# A minibinder for an OmpR/PhoB-type domain from Bartonella tamiae

The binder covered a mostly helical surface of the target, an OmpR/PhoB-type domain-containing protein from Bartonella tamiae. This surface ran from a glutamate-rich stretch with exposed hydrophobic side chains to a neighbouring patch of basic and aromatic residues.

Target sequence: MFDYDRATKEQLVDRIFQLEVILEENNRERREINLINHFNITKQQAIILCALLKREIVRSEYILALLDHEFNPTNNLVSVQINNIKKRTGLKINNIYGIGYSLNAEDTQRVKAIAMSSD

Starting 63-residue binder: IEERLKRIAHFGDPEEGMDLAKRVYKSALRSGRSGEERRRAWRLFKPAAPILKKRIAEVRARQ

Predicted structure:
């Protein structure tokens, strides 16, 4: 049980950081759920799709690391999941040779509106 | 989980590493069945955070 009345400044700063991480991750999970519900995709695919919203080009190494921590993926898992996302959603995801993947600007805006809806 | 967080602390892009570490922590938090298990998840995450924060600051300072 955390005692706010007796905590040191360092303990309070640490607790604030912890609560910020929890809140940030809860918001990320909400975005993933919104995408699952709208596009009828898997959780794994929603995780990848959310990552594609954060940067213009998202590196394959990062996507693989995301999946490796949630699942125990085999080789080529990233490309298989990208293809499945494309088939299920119709979104235009470009393969940036030797680097990673990019969701086009028009689709990025549409997907962001869905992910960040306050349902 | 401890070894995974050690590797993540030295992930090539430290901002991506921080995102990965936070996700690992939240997954462990969700799997926890008791307050003790959930507190242990934080203790495992906590060492990675200052390493990644320092690396992020170093990258930004070069700009």

All structures and binding effects here were computed, and only experiments could confirm them. Each candidate added binder mutations to the parent, the best design so far, and was compared with it. Mutations were carried forward only where stated.

## Candidate 1

E16M, K46N and A49V altered binder residues that touched target R55, R59 and Y62 (E16), D14 (K46) and F17 (A49). They left the predicted hold on the target looser. V49 still met F17, but M16 and N46 formed no salt bridges, which probably explained the decline.

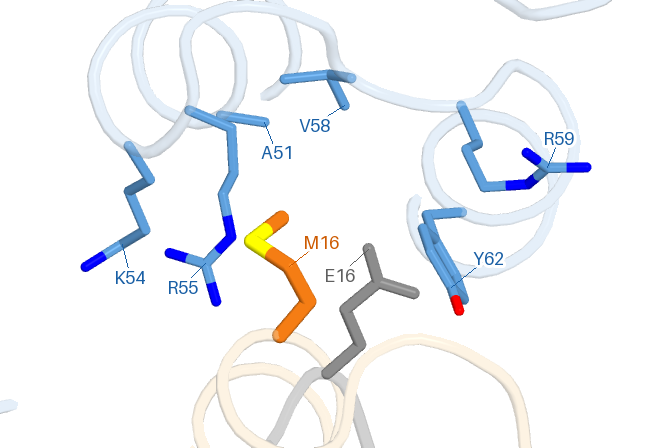
E16M near target K54, R55, R59 and Y62, with the old side chain gray, the new one orange and target residues blue. These views use one predicted model apiece and draw its polar contacts as dashes; the text counts only contacts that most of the models share.

## Candidate 2

D13N removed a loop charge paired with target R55, while G32A and R38K changed positions without steady contacts. Predicted affinity was gained, and this became the parent. None of the new residues touched the target steadily, although binder D19 now paired with R55. The contacts offered no clear explanation.

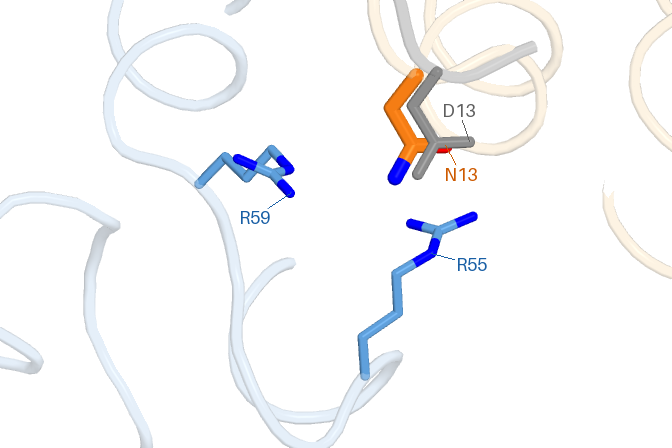
D13N beside target R55 and R59.

## Candidate 3

D19S, L20E and R23A changed the binder's second helix. D19 had paired with target K54 and R55, L20 lay against Y62, A65 and L66, and R23 paired with E32. The complex was predicted to form far less readily. No reliable pose emerged, perhaps because salt bridges vanished as a charge entered a hydrophobic patch.

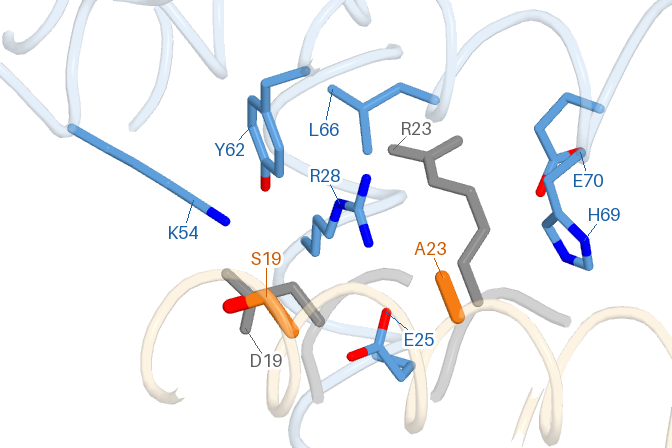
R23A and D19S near target R28, K54, Y62 and L66.

## Candidate 4

F11D, D19S and K26E replaced binder residues touching target E61, Y62 and A65 (F11), K54 and R55 (D19), and E25, N26 and E29 (K26). The model suggested greatly hindered recognition and could not place the binder reliably. Target glutamates may have repelled E26.

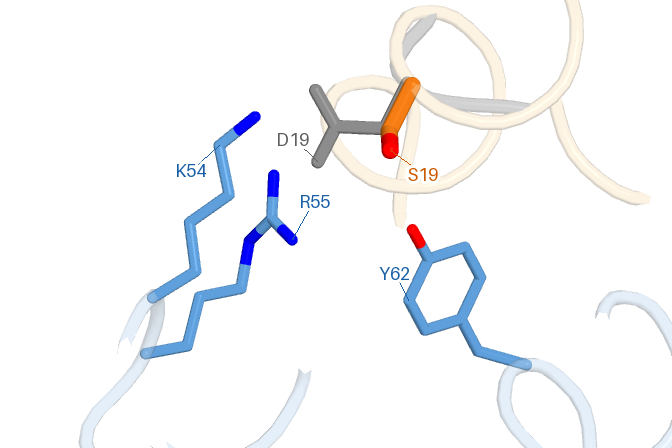
D19S laid onto the parent's pose, near target K54, R55 and Y62.

## Candidate 5

N13G, E15W and R23K changed a binder residue without steady contacts, one whose backbone hydrogen-bonded to target R55, and the partner of target E32. The predicted hold was far looser, with no dependable pose. Lysine kept the charge but may have lacked arginine's reach, though the other mutations could also have contributed.

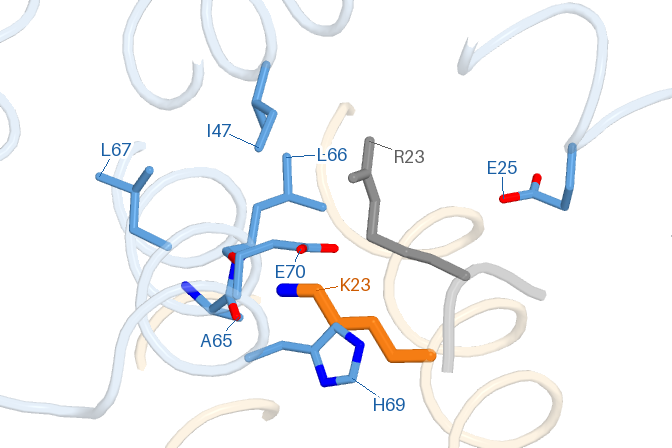
R23K laid onto the parent's pose, near target I47, L66, H69 and E70.

## Candidate 6

R4Y, F11L and K22E altered the binder's hydrogen bond to target H69, its ring against Y62 and its salt bridge to E24, respectively. Much predicted affinity was lost. Y4 and L11 still made contacts, but E22 sat near target E25, plausibly exchanging attraction for repulsion.

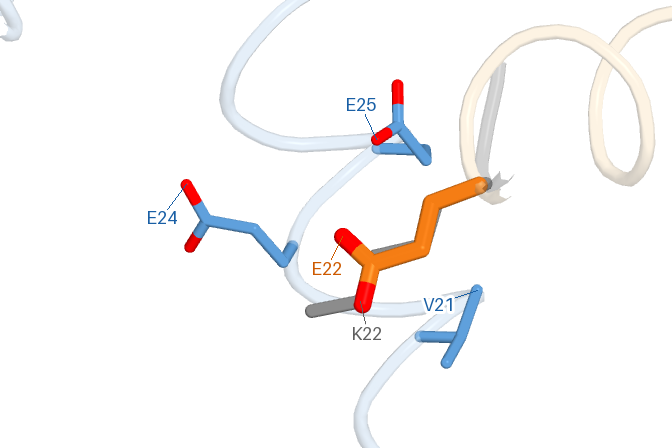
K22E beside target V21, E24 and E25.

## Candidate 7

D19T, K22H and Y25M replaced the binder's partners for target K54 and R55, for E24, and for Q18 and V21, respectively. The complex was expected to form far less readily. T19 turned to target R28, H22 lacked the E24 salt bridge, and M25 made no steady contact, so several losses probably combined.

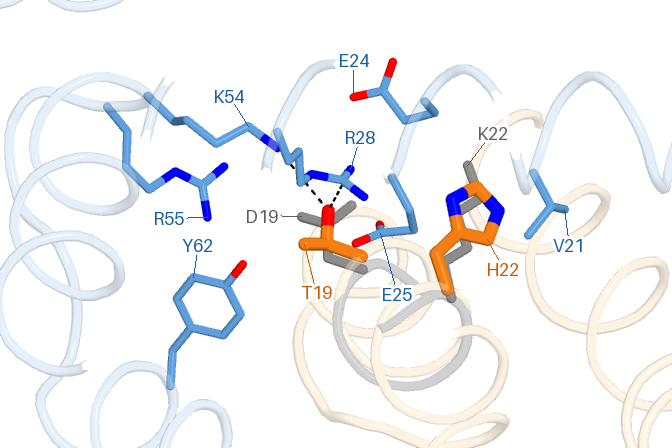
D19T and K22H near target E24, E25, R28 and K54.

## Candidate 8

E16D shortened a binder residue lying against target R59 and Y62, K26R changed the partner of target E29, and K54E altered a binder position without steady contacts. Modelled recognition was essentially unaffected. D16 paired with target R55 and R26 kept the lysine's contacts, so conserving these charges apparently sufficed.

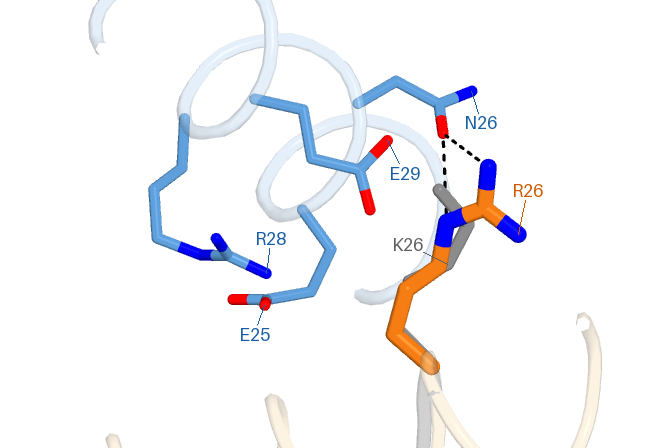
K26R near target E25, N26 and E29.

## Candidate 9

F11Y and L20M changed binder residues resting against target Y62 and A65, while K22A removed the partner of E24. The predicted hold became much looser. Y11 only grazed the target, M20 missed L66, and A22 gave up V21 and E24. The lost lysine was again a suspect.

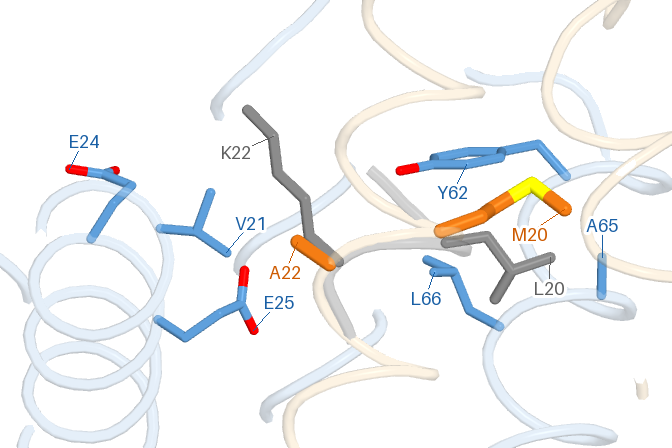
L20M and K22A near target V21, E24, Y62 and L66.

## Candidate 10

E16Y, L20M and K53E replaced binder residues touching target R59 and Y62 (E16), Y62, A65 and L66 (L20), and F17 (K53). Computed affinity fell sharply. Y16 made fresh contacts, but M20 missed L66 and E53 scarcely reached F17. Losing an acid beside the target's arginines may have outweighed the gains.

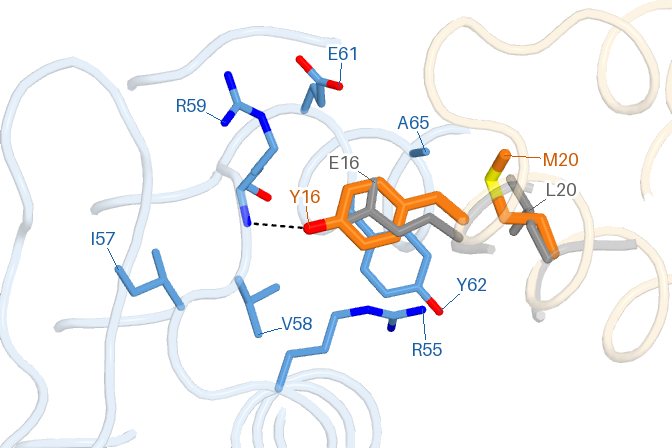
E16Y and L20M near target R55, R59, Y62 and A65.

## Candidate 11

L20I changed the binder's contact with target Y62, A65 and L66, Y25F removed a hydroxyl bonded to target Q18, and P47A altered a position without steady contacts. The complex was predicted to form about as readily. F25 lay against target V21 and I22, suggesting that the ring mattered more than the hydroxyl. I20 missed L66, so that loss alone hardly explained the methionine results.

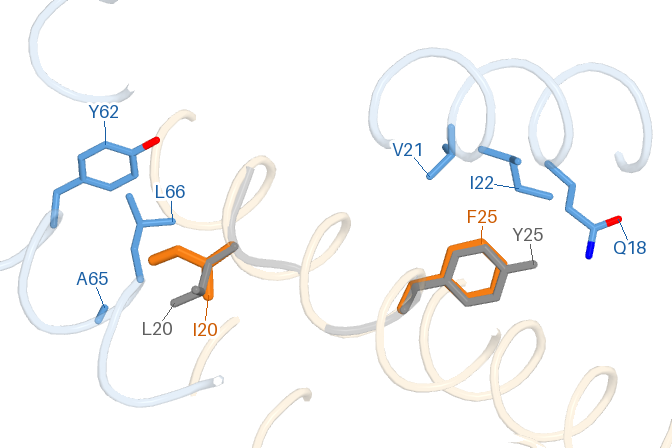
L20I and Y25F near target V21, I22, Y62 and A65.

## Candidate 12

R4L, R23N and S27E replaced binder residues that hydrogen-bonded to target H69, paired with E32 and brushed H69, respectively. The model suggested severely hindered recognition. L4 and N23 both reached H69, but the E32 salt bridge disappeared and E27 approached target E29. Both changes probably suited this acidic region poorly.

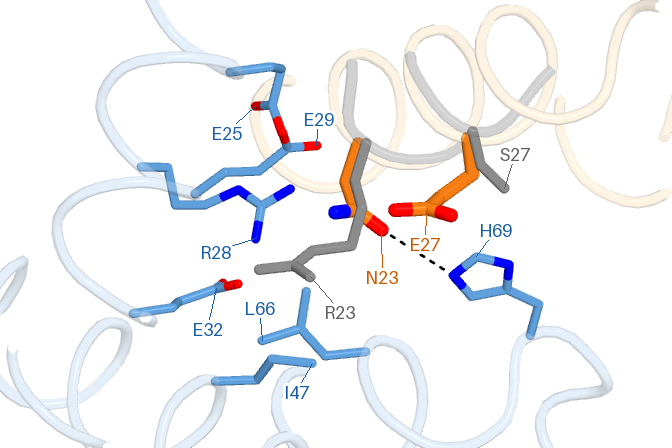
R23N and S27E near target E29, E32 and H69.

## Candidate 13

F11E removed the binder's ring from target E61, Y62 and A65, D19S removed its charge beside K54 and R55, and V24L enlarged a residue grazing H69. The predicted hold stayed about as it was. E11 made no steady contact, but S19 hydrogen-bonded to K54 and L24 leaned on H69. Either these compensated, or F11 and D19 were dispensable.

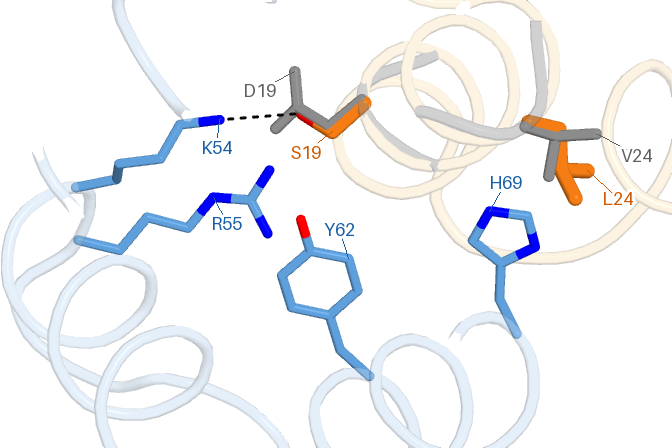
D19S and V24L near target K54, Y62 and H69.

## Candidate 14

R23F replaced the binder's partner for target E32, while F45H and K53I changed residues against target F17. A large amount of predicted affinity was lost. F23 touched target R28, L66, H69 and E70 but could form no salt bridge, and H45 and I53 both left F17. Either loss could have been responsible.

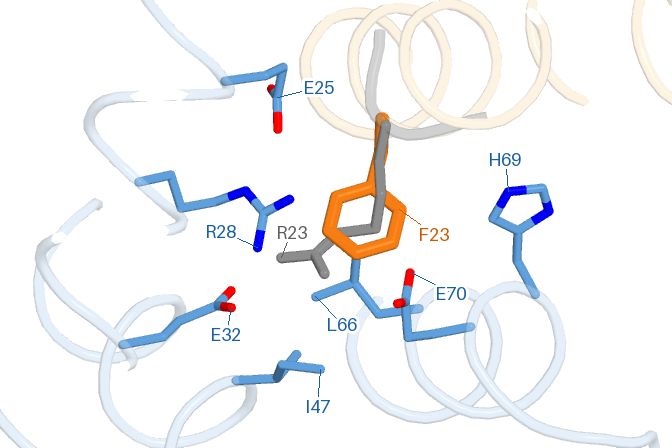
R23F near target R28, E32, L66 and H69.

## Candidate 15

I1M and H10F changed binder positions without steady contacts, while D19W replaced an acid paired with target K54 and R55 but close to E24. The complex was predicted to form more readily, and this became the parent. Of the new residues, only W19 touched the target steadily, lying against K54, R55 and Y62. Its broad ring plausibly suited those side chains while removing repulsion from E24.

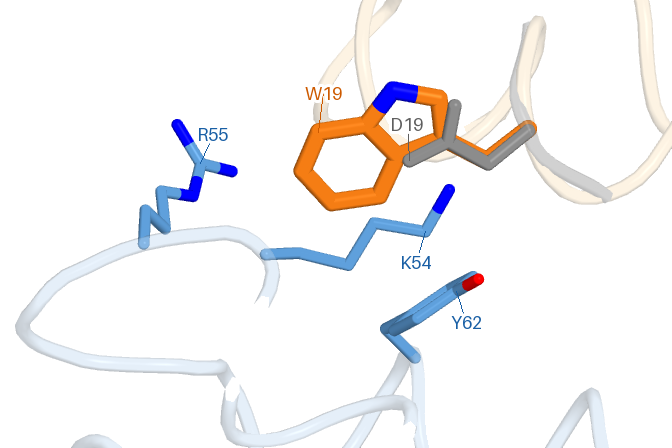
D19W against target K54, R55 and Y62.

## Candidate 16

F10H reverted a binder position without steady contacts, N13D reverted one now hydrogen-bonded to target R55, and K26R changed the partner of target E29. Modelled recognition was about the same. D13 paired with R55 and R26 with E29. This hinted that H10F and D13N had contributed little to the earlier gains.

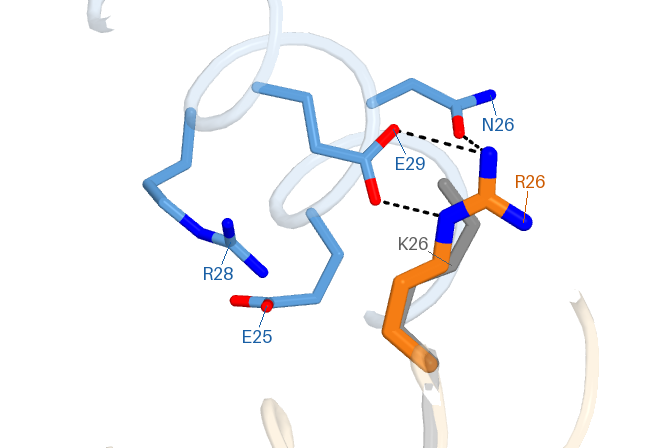
K26R beside target E25, N26 and E29.

## Candidate 17

R23Y removed the binder's salt bridges to target E32 and E70, W42L removed a ring touching D14, F17 and Q18, and A49F enlarged a residue against F17. The predicted hold was far looser, and no credible pose remained. Disturbing two separate regions at once may have been too much.

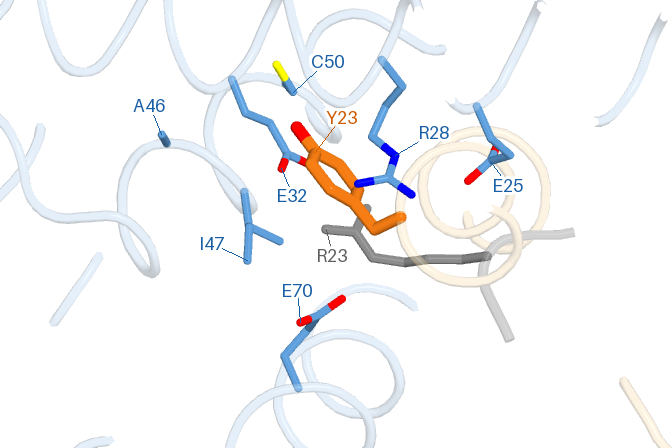
R23Y laid onto the parent's pose, near target R28, E32, I47 and E70.

## Candidate 18

K26R, L29I and K46N changed the binder's partners for target E29, I22 and D14, respectively. Predicted affinity dropped steeply. I29 still met I22, but R26 lost the E29 salt bridge and N46 hardly reached D14. Because K26R had been tolerated earlier, K46N was the likelier cause, although L29I could not be excluded.

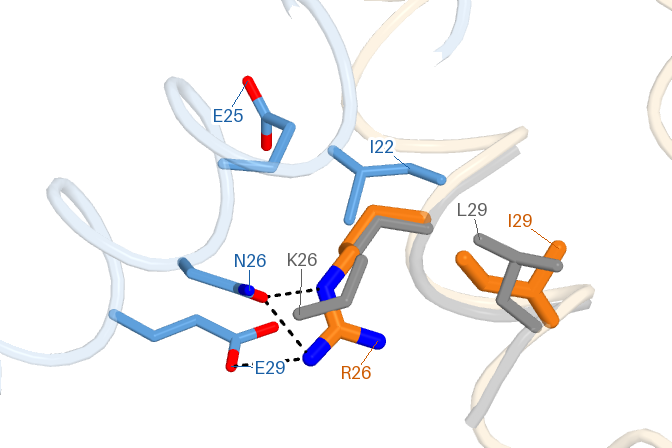
K26R and L29I near target I22, E25, N26 and E29.

## The final design

Candidate 15 was the best overall, carrying I1M, H10F, D13N, D19W, G32A and R38K. It was predicted to bind far better than the starting design, with a confidently modelled interface.

Final sequence: MEERLKRIAFFGNPEEGMWLAKRVYKSALRSARSGEEKRRAWRLFKPAAPILKKRIAEVRARQ

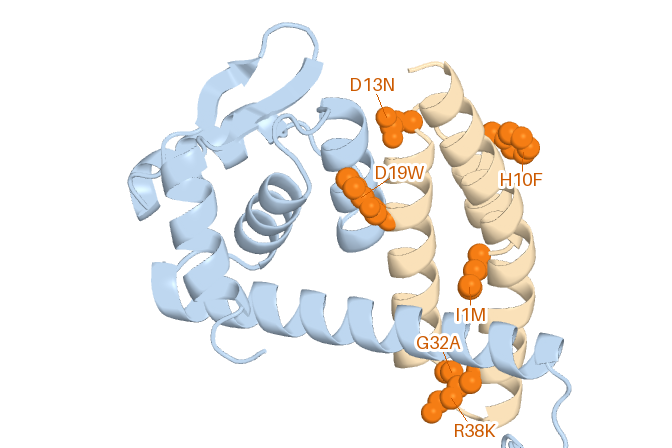
The final complex, with the target pale blue, the binder pale orange and side chains that differ from the start as orange spheres.

## What this target wants

The predictions favored positive binder residues facing the target's acids: K22 at E24, R23 at E32 and E70, lysine or arginine at position 26 beside E29, and K46 at D14. Every candidate replacing K22, R23 or K46 fared worse, though always with other mutations present.

At the target's K54, R55, R59 and Y62 patch, the predictions favored tryptophan at binder position 19 beside an acid at 16. They also favored leucine or isoleucine at 20 against target A65, an aromatic ring at 25 against V21, and keeping binder W42, F45, A49 and K53 around F17. Binder positions 10 and 13 appeared more forgiving.

The modelled results argued against placing acids at binder positions 22, 26 or 27, stripping side chains away from target F17, or trading the salt bridges of binder R23 for aromatic contact.